# Shaping a nanobody against TusB/DsrH

A single tyrosine stood in the site, on a strand of the target, in the company of leucines, a proline and a phenylalanine, with polar and charged residues nearby. That target was the Acinetobacter sulfur relay protein TusB/DsrH, and our binder was a nanobody.

The target sequence: MNKKTLIIIQAPYSNLAKVWSELYQFALVDDPIVIMGEALLTVPDEIFNNYRNIYCLDSDVNLLNQTNHTQINILQYSDFADLILEFNHCITLK

The starting nanobody: EVQLVESGGGLVQPGGSLRLSCAASGFTFKLYSMGWFRQAPGQEREFVALIESRSGSTDYSDSARGRFTISRDNAKNTVYLQMNSLKPEDTGVYFCAAVFGTATRDEDEYDYWGQGTQVTVSS

Backbone model:
């Protein structure tokens, strides 16, 4: 049984500080974190230091800067859809 | 439902070879790192080999390095362990395990486990 939580970050830029703060309170090191849209533009270094499984969708790859390309794993949309169906625990922060 | 089904175990003489297979279903195989662990009677389960989902990078225990080769076939949802130059101390039950994302030697971090396949190395 997969005991991890699939965490989805969909927040607009203006709400990201709150969202990161919420994530730090509950997320486990190994929880998969899928960062979407504008959130990809300013991912804090703390995210990369504290969490091992960080993803973005292939449709958002153009939002990555050069430093994020090596630290964020690219997830095909079809795989993301399968993960949502697979995980018993899925939380969206927005 | 998740299944990991090991096969290929058996009785072999010292110096022989075996190829273990682990067929996976019920999860997105290509996103999981895979590991092989083994347990001899009366012993703690120990790490043997792992293969990363993302990079395909491998790692081995000291006892396996140079003799065993882990590989995976994402199209067949299968991970393999080629075991060469087998010794009596390799005897035990071999378990396939899967962990989402980054691989680890720590058995407690693995999400899914097979039932194991017996390997016996005896003259």
């Amino acid at each position: 049984m997969n005991k991890k939580t699939l965490i989805i970050i969909q927040a607009p830029y203006s709400n990201l500080a709150k969202v990161w703060s919420e994530l730090y309170q509950f997320a486990l090191v190994d929880d998969p974190i899928v960062i979407m849209g504008e959130a990809l533009l300013t991912v804090p270094d703390e995210i990369f230091n504290n969490y091992r499984n960080i993803y973005c969708l292939d449709s958002d790859v153009n939002l990555l800067n050069q430093t994020n390309h090596t630290q964020i794993n690219i997830l095909q949309y079809s795989d993301f859809a399968d993960l949502i169906l697979e995980f018993n625990h899925c939380i969206t922060l927005k | 439902e998740v299944q990991l089904v090991e096969s290929g175990g058996g009785l072999v003489q010292p110096g022989g070879s075996l190829r273990l297979s682990c067929a996976a279903s019920g999860f997105t195989f290509k996103l999981y790192s895979m590991g092989w662990f083994r347990q001899a009677p009366g012993q703690e389960r120990e790490f043997v080999a792992l293969i990363e989902s993302r990079s395909g990078s491998t790692d081995y225990s000291d006892s396996a390095r140079g003799r065993f080769t882990i590989s995976r076939d994402n199209a067949k949802n299968t991970v393999y362990l080629q075991m060469n130059s087998l010794k009596p101390e390799d005897t035990g039950v071999y378990f396939c395990a899967a962990v989402f994302g980054t691989a680890t030697r720590d058995e407690d971090e693995y999400d899914y486990w097979g039932q194991g396949t017996q390997v016996t190395v005896s003259s």

Every structure and binding effect we will discuss was computed, and nothing was measured. Numbering runs sequentially along each chain and follows no antibody scheme.

At the outset, the nanobody's first binding loop, CDR1, lay against the target's helical Asp79, Leu83 and Glu86. CDR2 reached target Asn73, while CDR3 met that tyrosine, Tyr55, and the target's amino terminus. Each step made changes to the incumbent, meaning the best nanobody so far, and was judged against it.

## 1. Position 28

We begin in CDR1, where threonine 28 to valine gave a predicted gain. Threonine had hydrogen-bonded to target Glu86 through both side chain and backbone. Valine, similar in shape but without the hydroxyl, kept the backbone bond and settled against target Asp79, Asp82 and Leu83. Packing along the helix was apparently worth more than the hydroxyl's bond, and Val28 was carried forward.

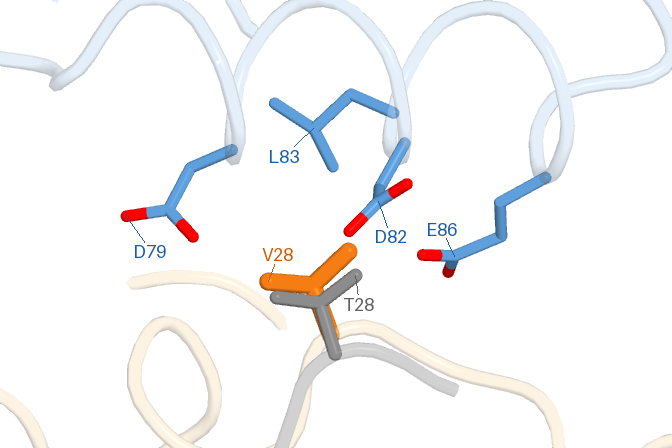
Threonine 28 to valine, with the old side chain gray, the new one orange, and target Asp79, Asp82, Leu83 and Glu86 blue. These views use one predicted model apiece and draw its polar contacts as dashes; the discussion ignores those that don't recur across predictions.

## 2. Position 100

In CDR3, phenylalanine 100 to aspartate scored far below the incumbent. The ring had nestled among target Lys4, Pro32, Asn53, Tyr55 and Leu83, and with aspartate the nanobody could not be placed reliably. A short, charged group would probably leave this largely nonpolar pocket underfilled while paying to shed its water.

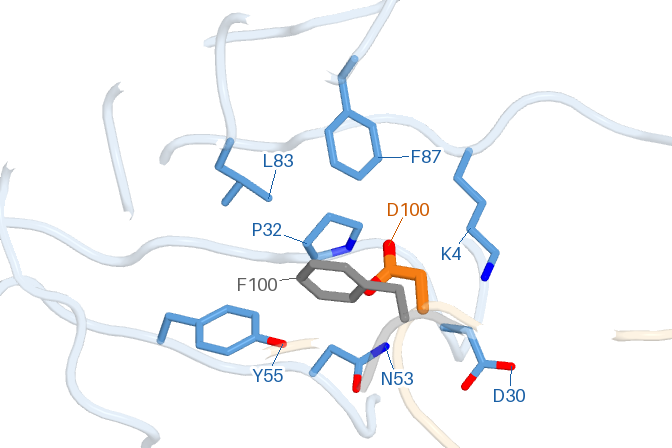
Phenylalanine 100 to aspartate, among target Lys4, Pro32, Tyr55 and Leu83.

## 3. Positions 28 and 100

Valine 28 to threonine, together with phenylalanine 100 to arginine, brought a large predicted loss. No dependable arrangement of the complex emerged. Threonine had been compatible with the starting interface, so suspicion fell mainly on arginine, which offered a flexible, positive side chain where a ring had met target Pro32 and Tyr55.

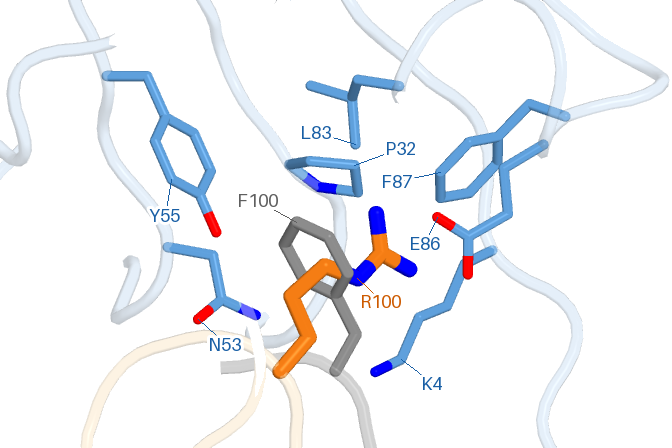
Phenylalanine 100 to arginine, with target Lys4, Pro32, Tyr55 and Glu86.

## 4. Positions 32 and 102

With tyrosine 32 to glycine and threonine 102 to arginine, the modelled interface deteriorated sharply. In CDR1, Tyr32 had hydrogen-bonded to target Asn2 and Glu86, whereas Thr102 in CDR3 had only grazed target Arg52 and Asn53. The variant's placement was uncertain. Losing the tyrosine's bonds could have been responsible, as could bringing a positive charge near Arg52.

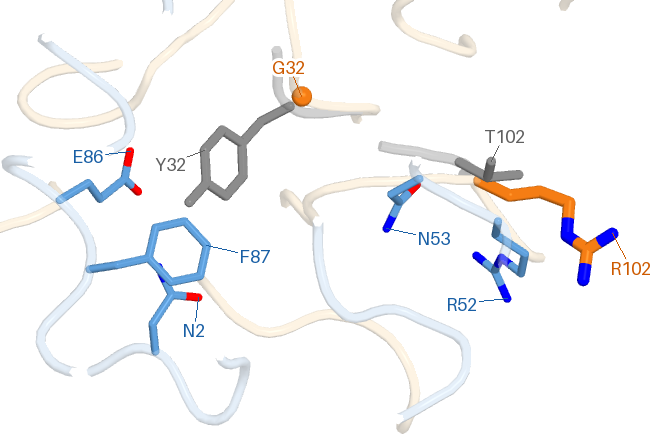
Tyrosine 32 to glycine and threonine 102 to arginine, with target Asn2, Arg52, Asn53 and Glu86.

## 5. Position 100

Phenylalanine 100 to tyrosine produced a large predicted loss. Just one hydroxyl had been added, yet the nanobody no longer had a convincing position on the target. The pocket around target Pro32, Tyr55 and Leu83 may have lacked either room for that group or a partner to bond with it.

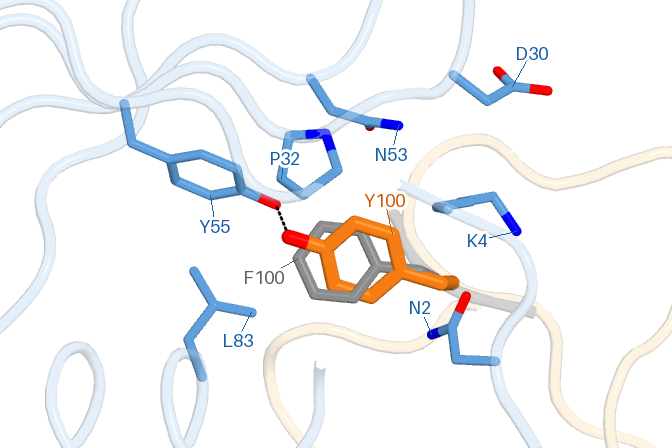
Phenylalanine 100 to tyrosine, near target Lys4, Asp30, Pro32 and Tyr55.

## 6. Positions 28, 100 and 112

Next came valine 28 to asparagine, phenylalanine 100 to glutamate and tyrosine 112 to serine, which together scored far below the incumbent. The variant gave up the valine on the helix, the ring in the pocket and a CDR3 tyrosine bonded to target Asn2 and Glu86. No trustworthy complex resulted. Glutamate recalled the earlier aspartate, but the blame could not be divided.

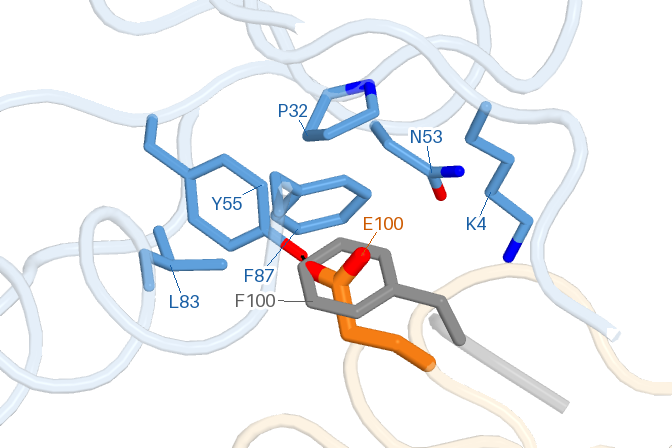
Phenylalanine 100 to glutamate, among target Pro32, Tyr55, Leu83 and Phe87.

## 7. Positions 32, 111 and 112

Tyrosine 32 to lysine, aspartate 111 to glutamate and tyrosine 112 to arginine led to a steep predicted loss. Both tyrosines had hydrogen-bonded to target Asn2 and Glu86, and the aspartate had formed a salt bridge with target Lys4. You might expect positive residues to suit Glu86, but the binding geometry became unclear. Perhaps shape and reach mattered more here than charge alone.

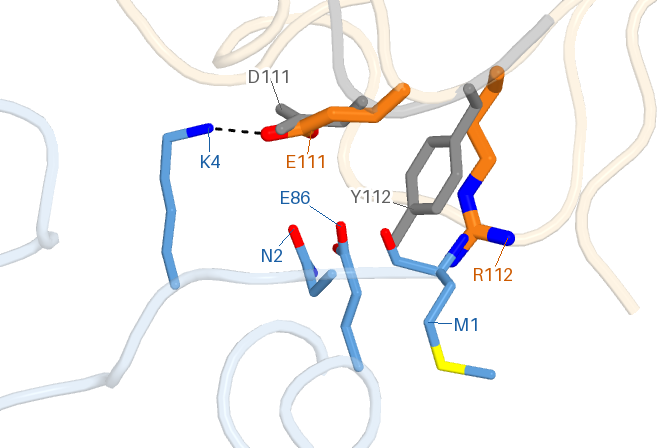
Aspartate 111 to glutamate and tyrosine 112 to arginine, beside target Met1, Asn2, Lys4 and Glu86.

## 8. Positions 28 and 100

After valine 28 to isoleucine and phenylalanine 100 to glycine, the modelled interface deteriorated badly. There was no reliable structure from which to read new contacts. Isoleucine retained valine's nonpolar character, while glycine left nothing to lie against target Tyr55 and its neighbours. The emptied pocket seemed the likelier cause, although neither change was tested alone.

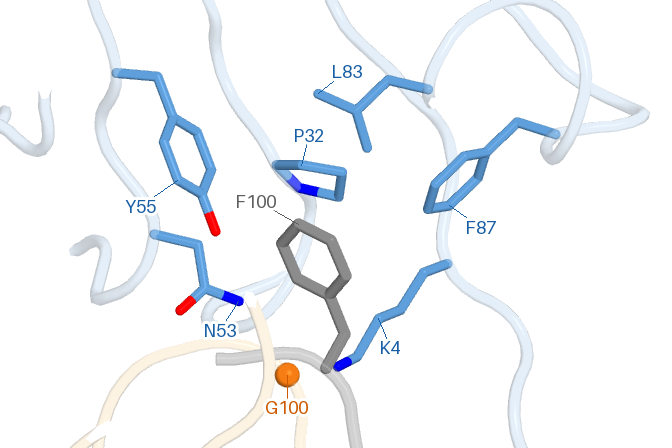
Phenylalanine 100 to glycine, with target Pro32, Tyr55, Leu83 and Phe87.

## 9. Positions 27, 111 and 112

This step combined phenylalanine 27 to arginine, aspartate 111 to serine and tyrosine 112 to histidine, and it scored far below the incumbent. In CDR1, Arg27 exchanged phenylalanine's contact with target Glu86 for a salt bridge to target Asp82. But Ser111 lost the bridge to target Lys4, and His112 lost the hydrogen bonds to target Asn2 and Glu86.

New backbone bonds appeared elsewhere, while the nanobody's Val28 lost its own and Leu31 and Tyr32 lost some packing. The new contacts evidently did not repay what had been surrendered.

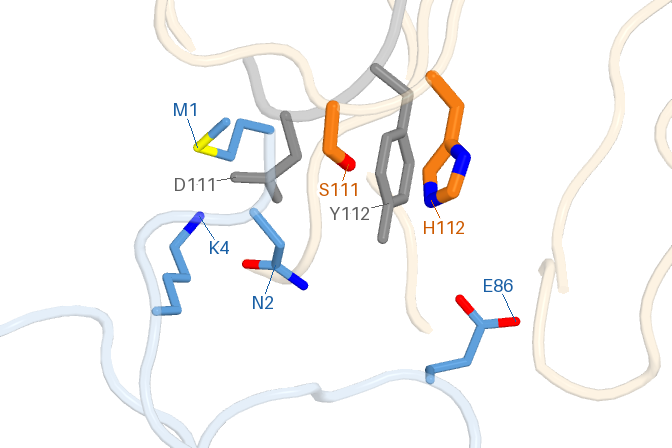
Aspartate 111 to serine and tyrosine 112 to histidine, beside target Met1, Asn2, Lys4 and Glu86.

## 10. Positions 101 and 112

Glycine 101 to alanine with tyrosine 112 to glycine gave a predicted loss. Ala101, like the glycine before it, merely brushed target Asn53 and Tyr55. Gly112 could not replace the tyrosine's bonds to target Asn2 and Glu86, and the nanobody's Lys30 also lost its packing against target Asp79. The missing tyrosine was the more plausible explanation.

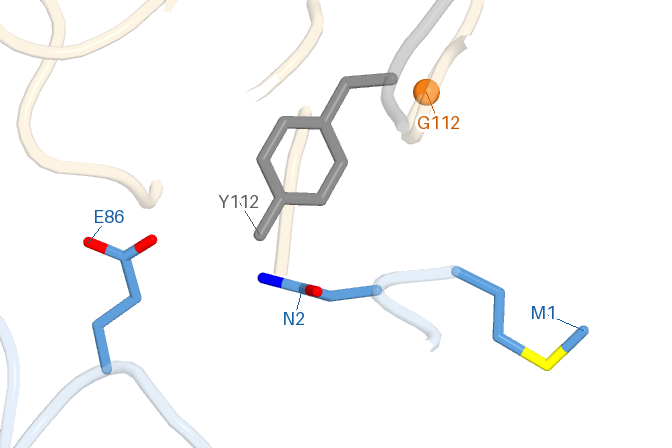
Tyrosine 112 to glycine, with target Met1, Asn2 and Glu86.

## 11. Positions 30, 99 and 102

Lysine 30 to phenylalanine, valine 99 to glycine and threonine 102 to serine made the modelled interface deteriorate severely. The lysine had formed a salt bridge with target Asp79, while the other two had made only glancing contact. The variant could not be positioned with confidence. Phenylalanine offered Asp79 no polar partner, and glycine may have loosened CDR3 just ahead of Phe100.

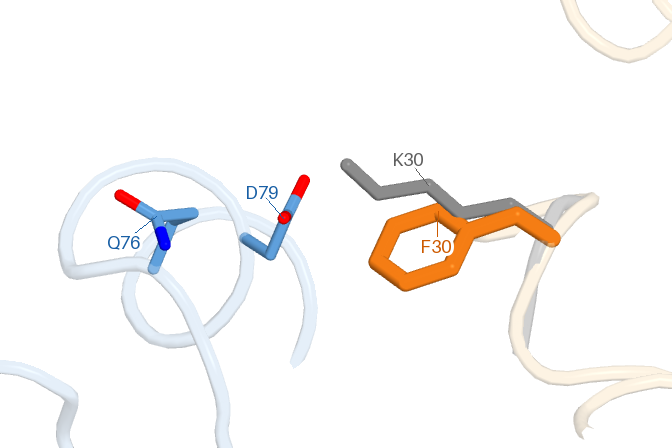
Lysine 30 to phenylalanine, near target Gln76 and Asp79.

## 12. Positions 30 and 102

Lysine 30 to histidine with threonine 102 to tyrosine scored above the incumbent. Histidine replaced the salt bridge to target Asp79 with a hydrogen bond. Tyrosine rested against target Arg52, which threonine had scarcely reached, and aromatic rings often pair well with arginine's flat, charged end. Either change could have supplied the benefit, and both were carried forward.

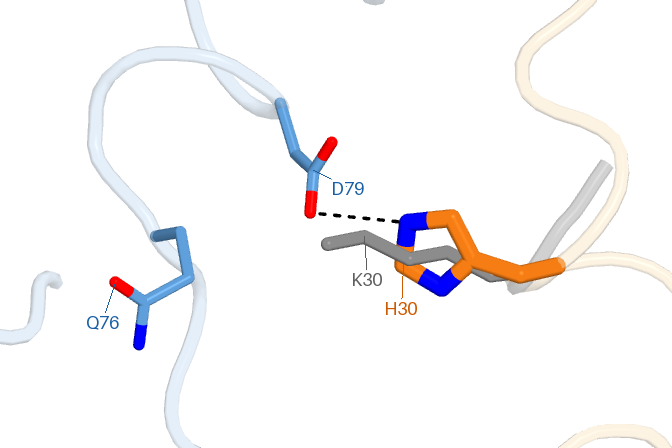
Lysine 30 to histidine, near target Gln76 and Asp79.

## 13. Position 100

Phenylalanine 100 to tryptophan brought a large predicted loss. The bigger ring kept all of phenylalanine's partners, including target Pro32, Tyr55 and Leu83, and added target Phe87. The contacts therefore did not explain the result, although crowding was one possibility. Touching more of the target was no guarantee of a better fit.

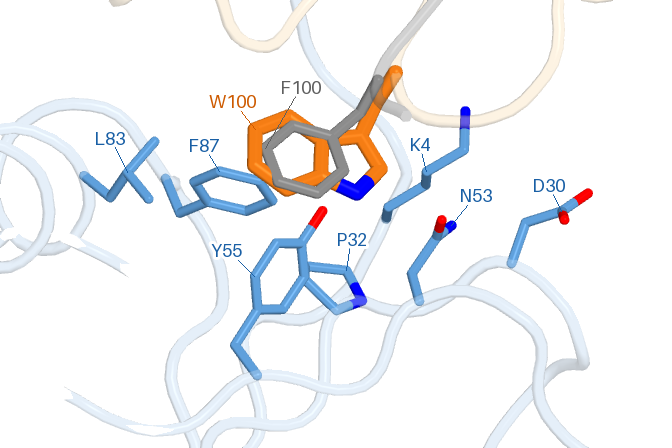
Phenylalanine 100 to tryptophan, among target Pro32, Tyr55, Leu83 and Phe87.

## 14. Positions 31, 101 and 102

Leucine 31 to glutamate, glycine 101 to asparagine and tyrosine 102 to phenylalanine together scored below the incumbent. Asn101 gained hydrogen bonds to target Asn53 and Tyr55, Phe102 stayed against target Arg52, and the nanobody's Arg54 bonded to the backbone of target Ile74. In CDR1, however, Glu31 kept leucine's contact with target Leu75, lost target Leu83 and put a negative charge near target Asp79. That mismatch may have outweighed the added bonds.

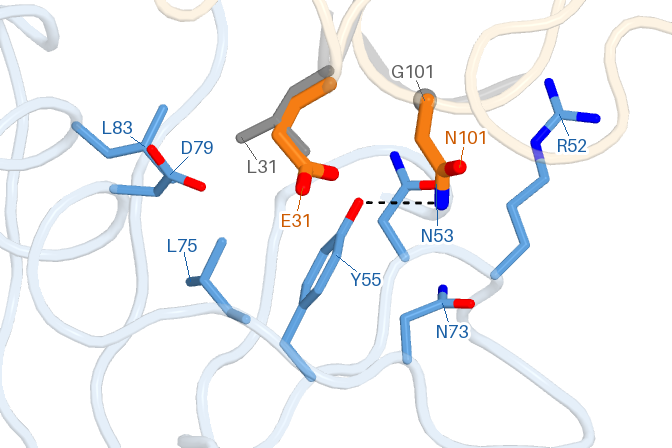
Leucine 31 to glutamate and glycine 101 to asparagine, with target Asn53, Tyr55, Leu75, Asp79 and Leu83.

## 15. Position 31

On its own, leucine 31 to lysine caused a large predicted loss. Leucine had lain against target Leu75 and Leu83, and lysine yielded no credible binding arrangement. Its charge might have complemented target Asp79, so this result, taken with the glutamate variant, suggested that nonpolar packing was what the position needed.

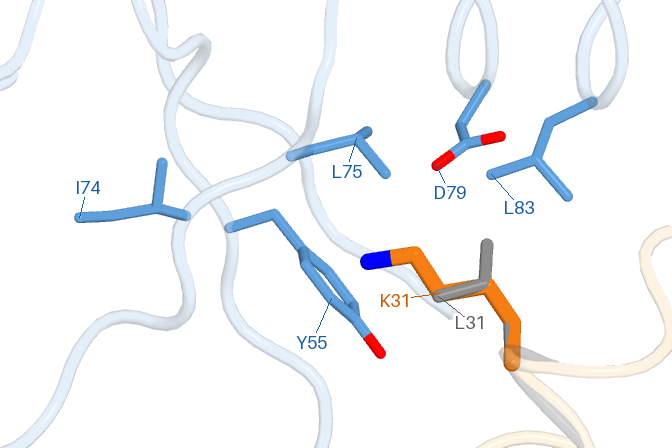
Leucine 31 to lysine, laid onto the earlier design's pose, with target Tyr55, Leu75, Asp79 and Leu83.

## 16. Positions 32, 52 and 101

With tyrosine 32 to histidine, glutamate 52 to aspartate and glycine 101 to serine, the modelled interface improved. His32 kept a hydrogen bond to target Glu86 but lost the packing there, while the nanobody's Tyr112 gained it. Ser101 added a hydrogen bond to target Asn53, and Asp52 in CDR2, like its predecessor, made no consistent contact. The serine's small hydroxyl was a plausible contributor, though its effect was not isolated. All three changes entered the incumbent.

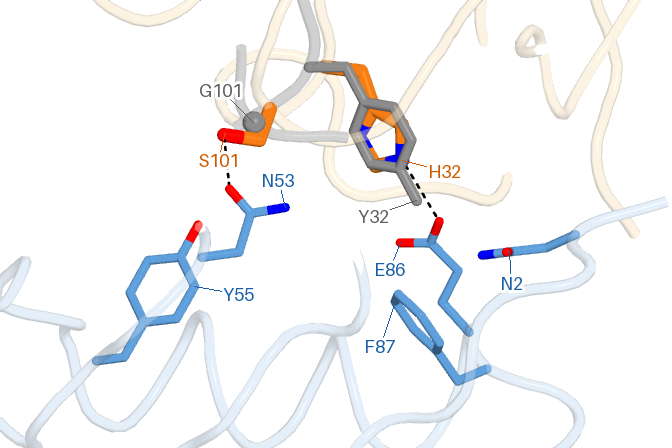
Tyrosine 32 to histidine and glycine 101 to serine, with target Asn2, Asn53, Tyr55 and Glu86.

## 17. Position 101

Serine 101 to leucine scored far below the incumbent. Leucine could not make serine's hydrogen bond to target Asn53, and the nanobody's placement became doubtful. Glycine had managed without that bond, so the trouble probably also involved nonpolar bulk in a tight, polar spot. Serine stayed.

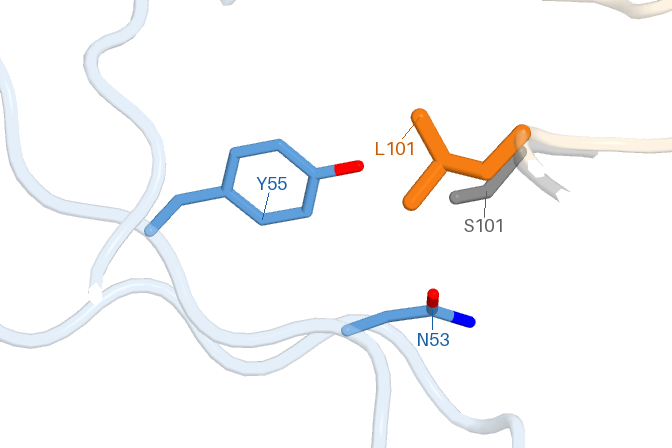
Serine 101 to leucine, beside target Asn53 and Tyr55.

## What this target wanted

The best design came from step 16 and scored far above the start. It carried Val28, His30, His32, Asp52, Ser101 and Tyr102.

Its sequence: EVQLVESGGGLVQPGGSLRLSCAASGFVFHLHSMGWFRQAPGQEREFVALIDSRSGSTDYSDSARGRFTISRDNAKNTVYLQMNSLKPEDTGVYFCAAVFSYATRDEDEYDYWGQGTQVTVSS

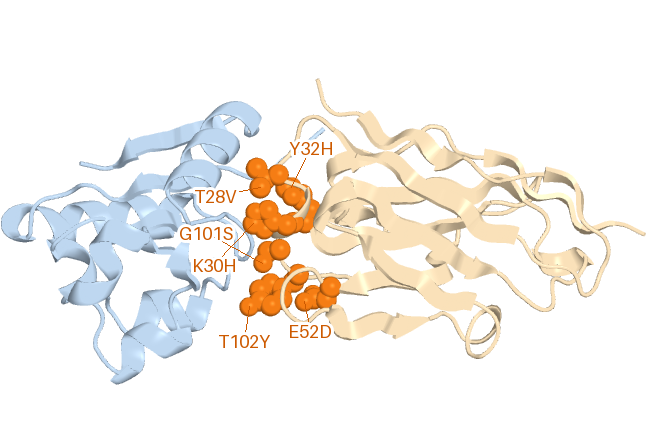
The whole final complex, with the target pale blue, the nanobody pale orange and side chains that differ from the start as orange spheres.

So what should you take away? Above all, the predictions favored phenylalanine at binder position 100, in the pocket around target Pro32, Tyr55, Leu83 and Phe87. Every variant that replaced it fared far worse, even with tyrosine or tryptophan. Alongside it they favored aliphatic side chains, Val28 and Leu31, against target Leu83.

Around that core, the preferred design matched polar groups. Binder His30 bonded to target Asp79, His32 and Tyr112 to target Glu86, and Ser101 to target Asn53. Tyr112 also held target Asn2, Asp111 paired with target Lys4, and Tyr102 lay against target Arg52. These positions were only changed in combination, so their individual worth remained less certain.

The things to avoid, in these predictions, were a charge at binder position 31, a bulky nonpolar residue at 101, and combinations that stripped away the bonds made by 32, 111 and 112. They favored a closely fitted nonpolar centre with a well-matched polar rim.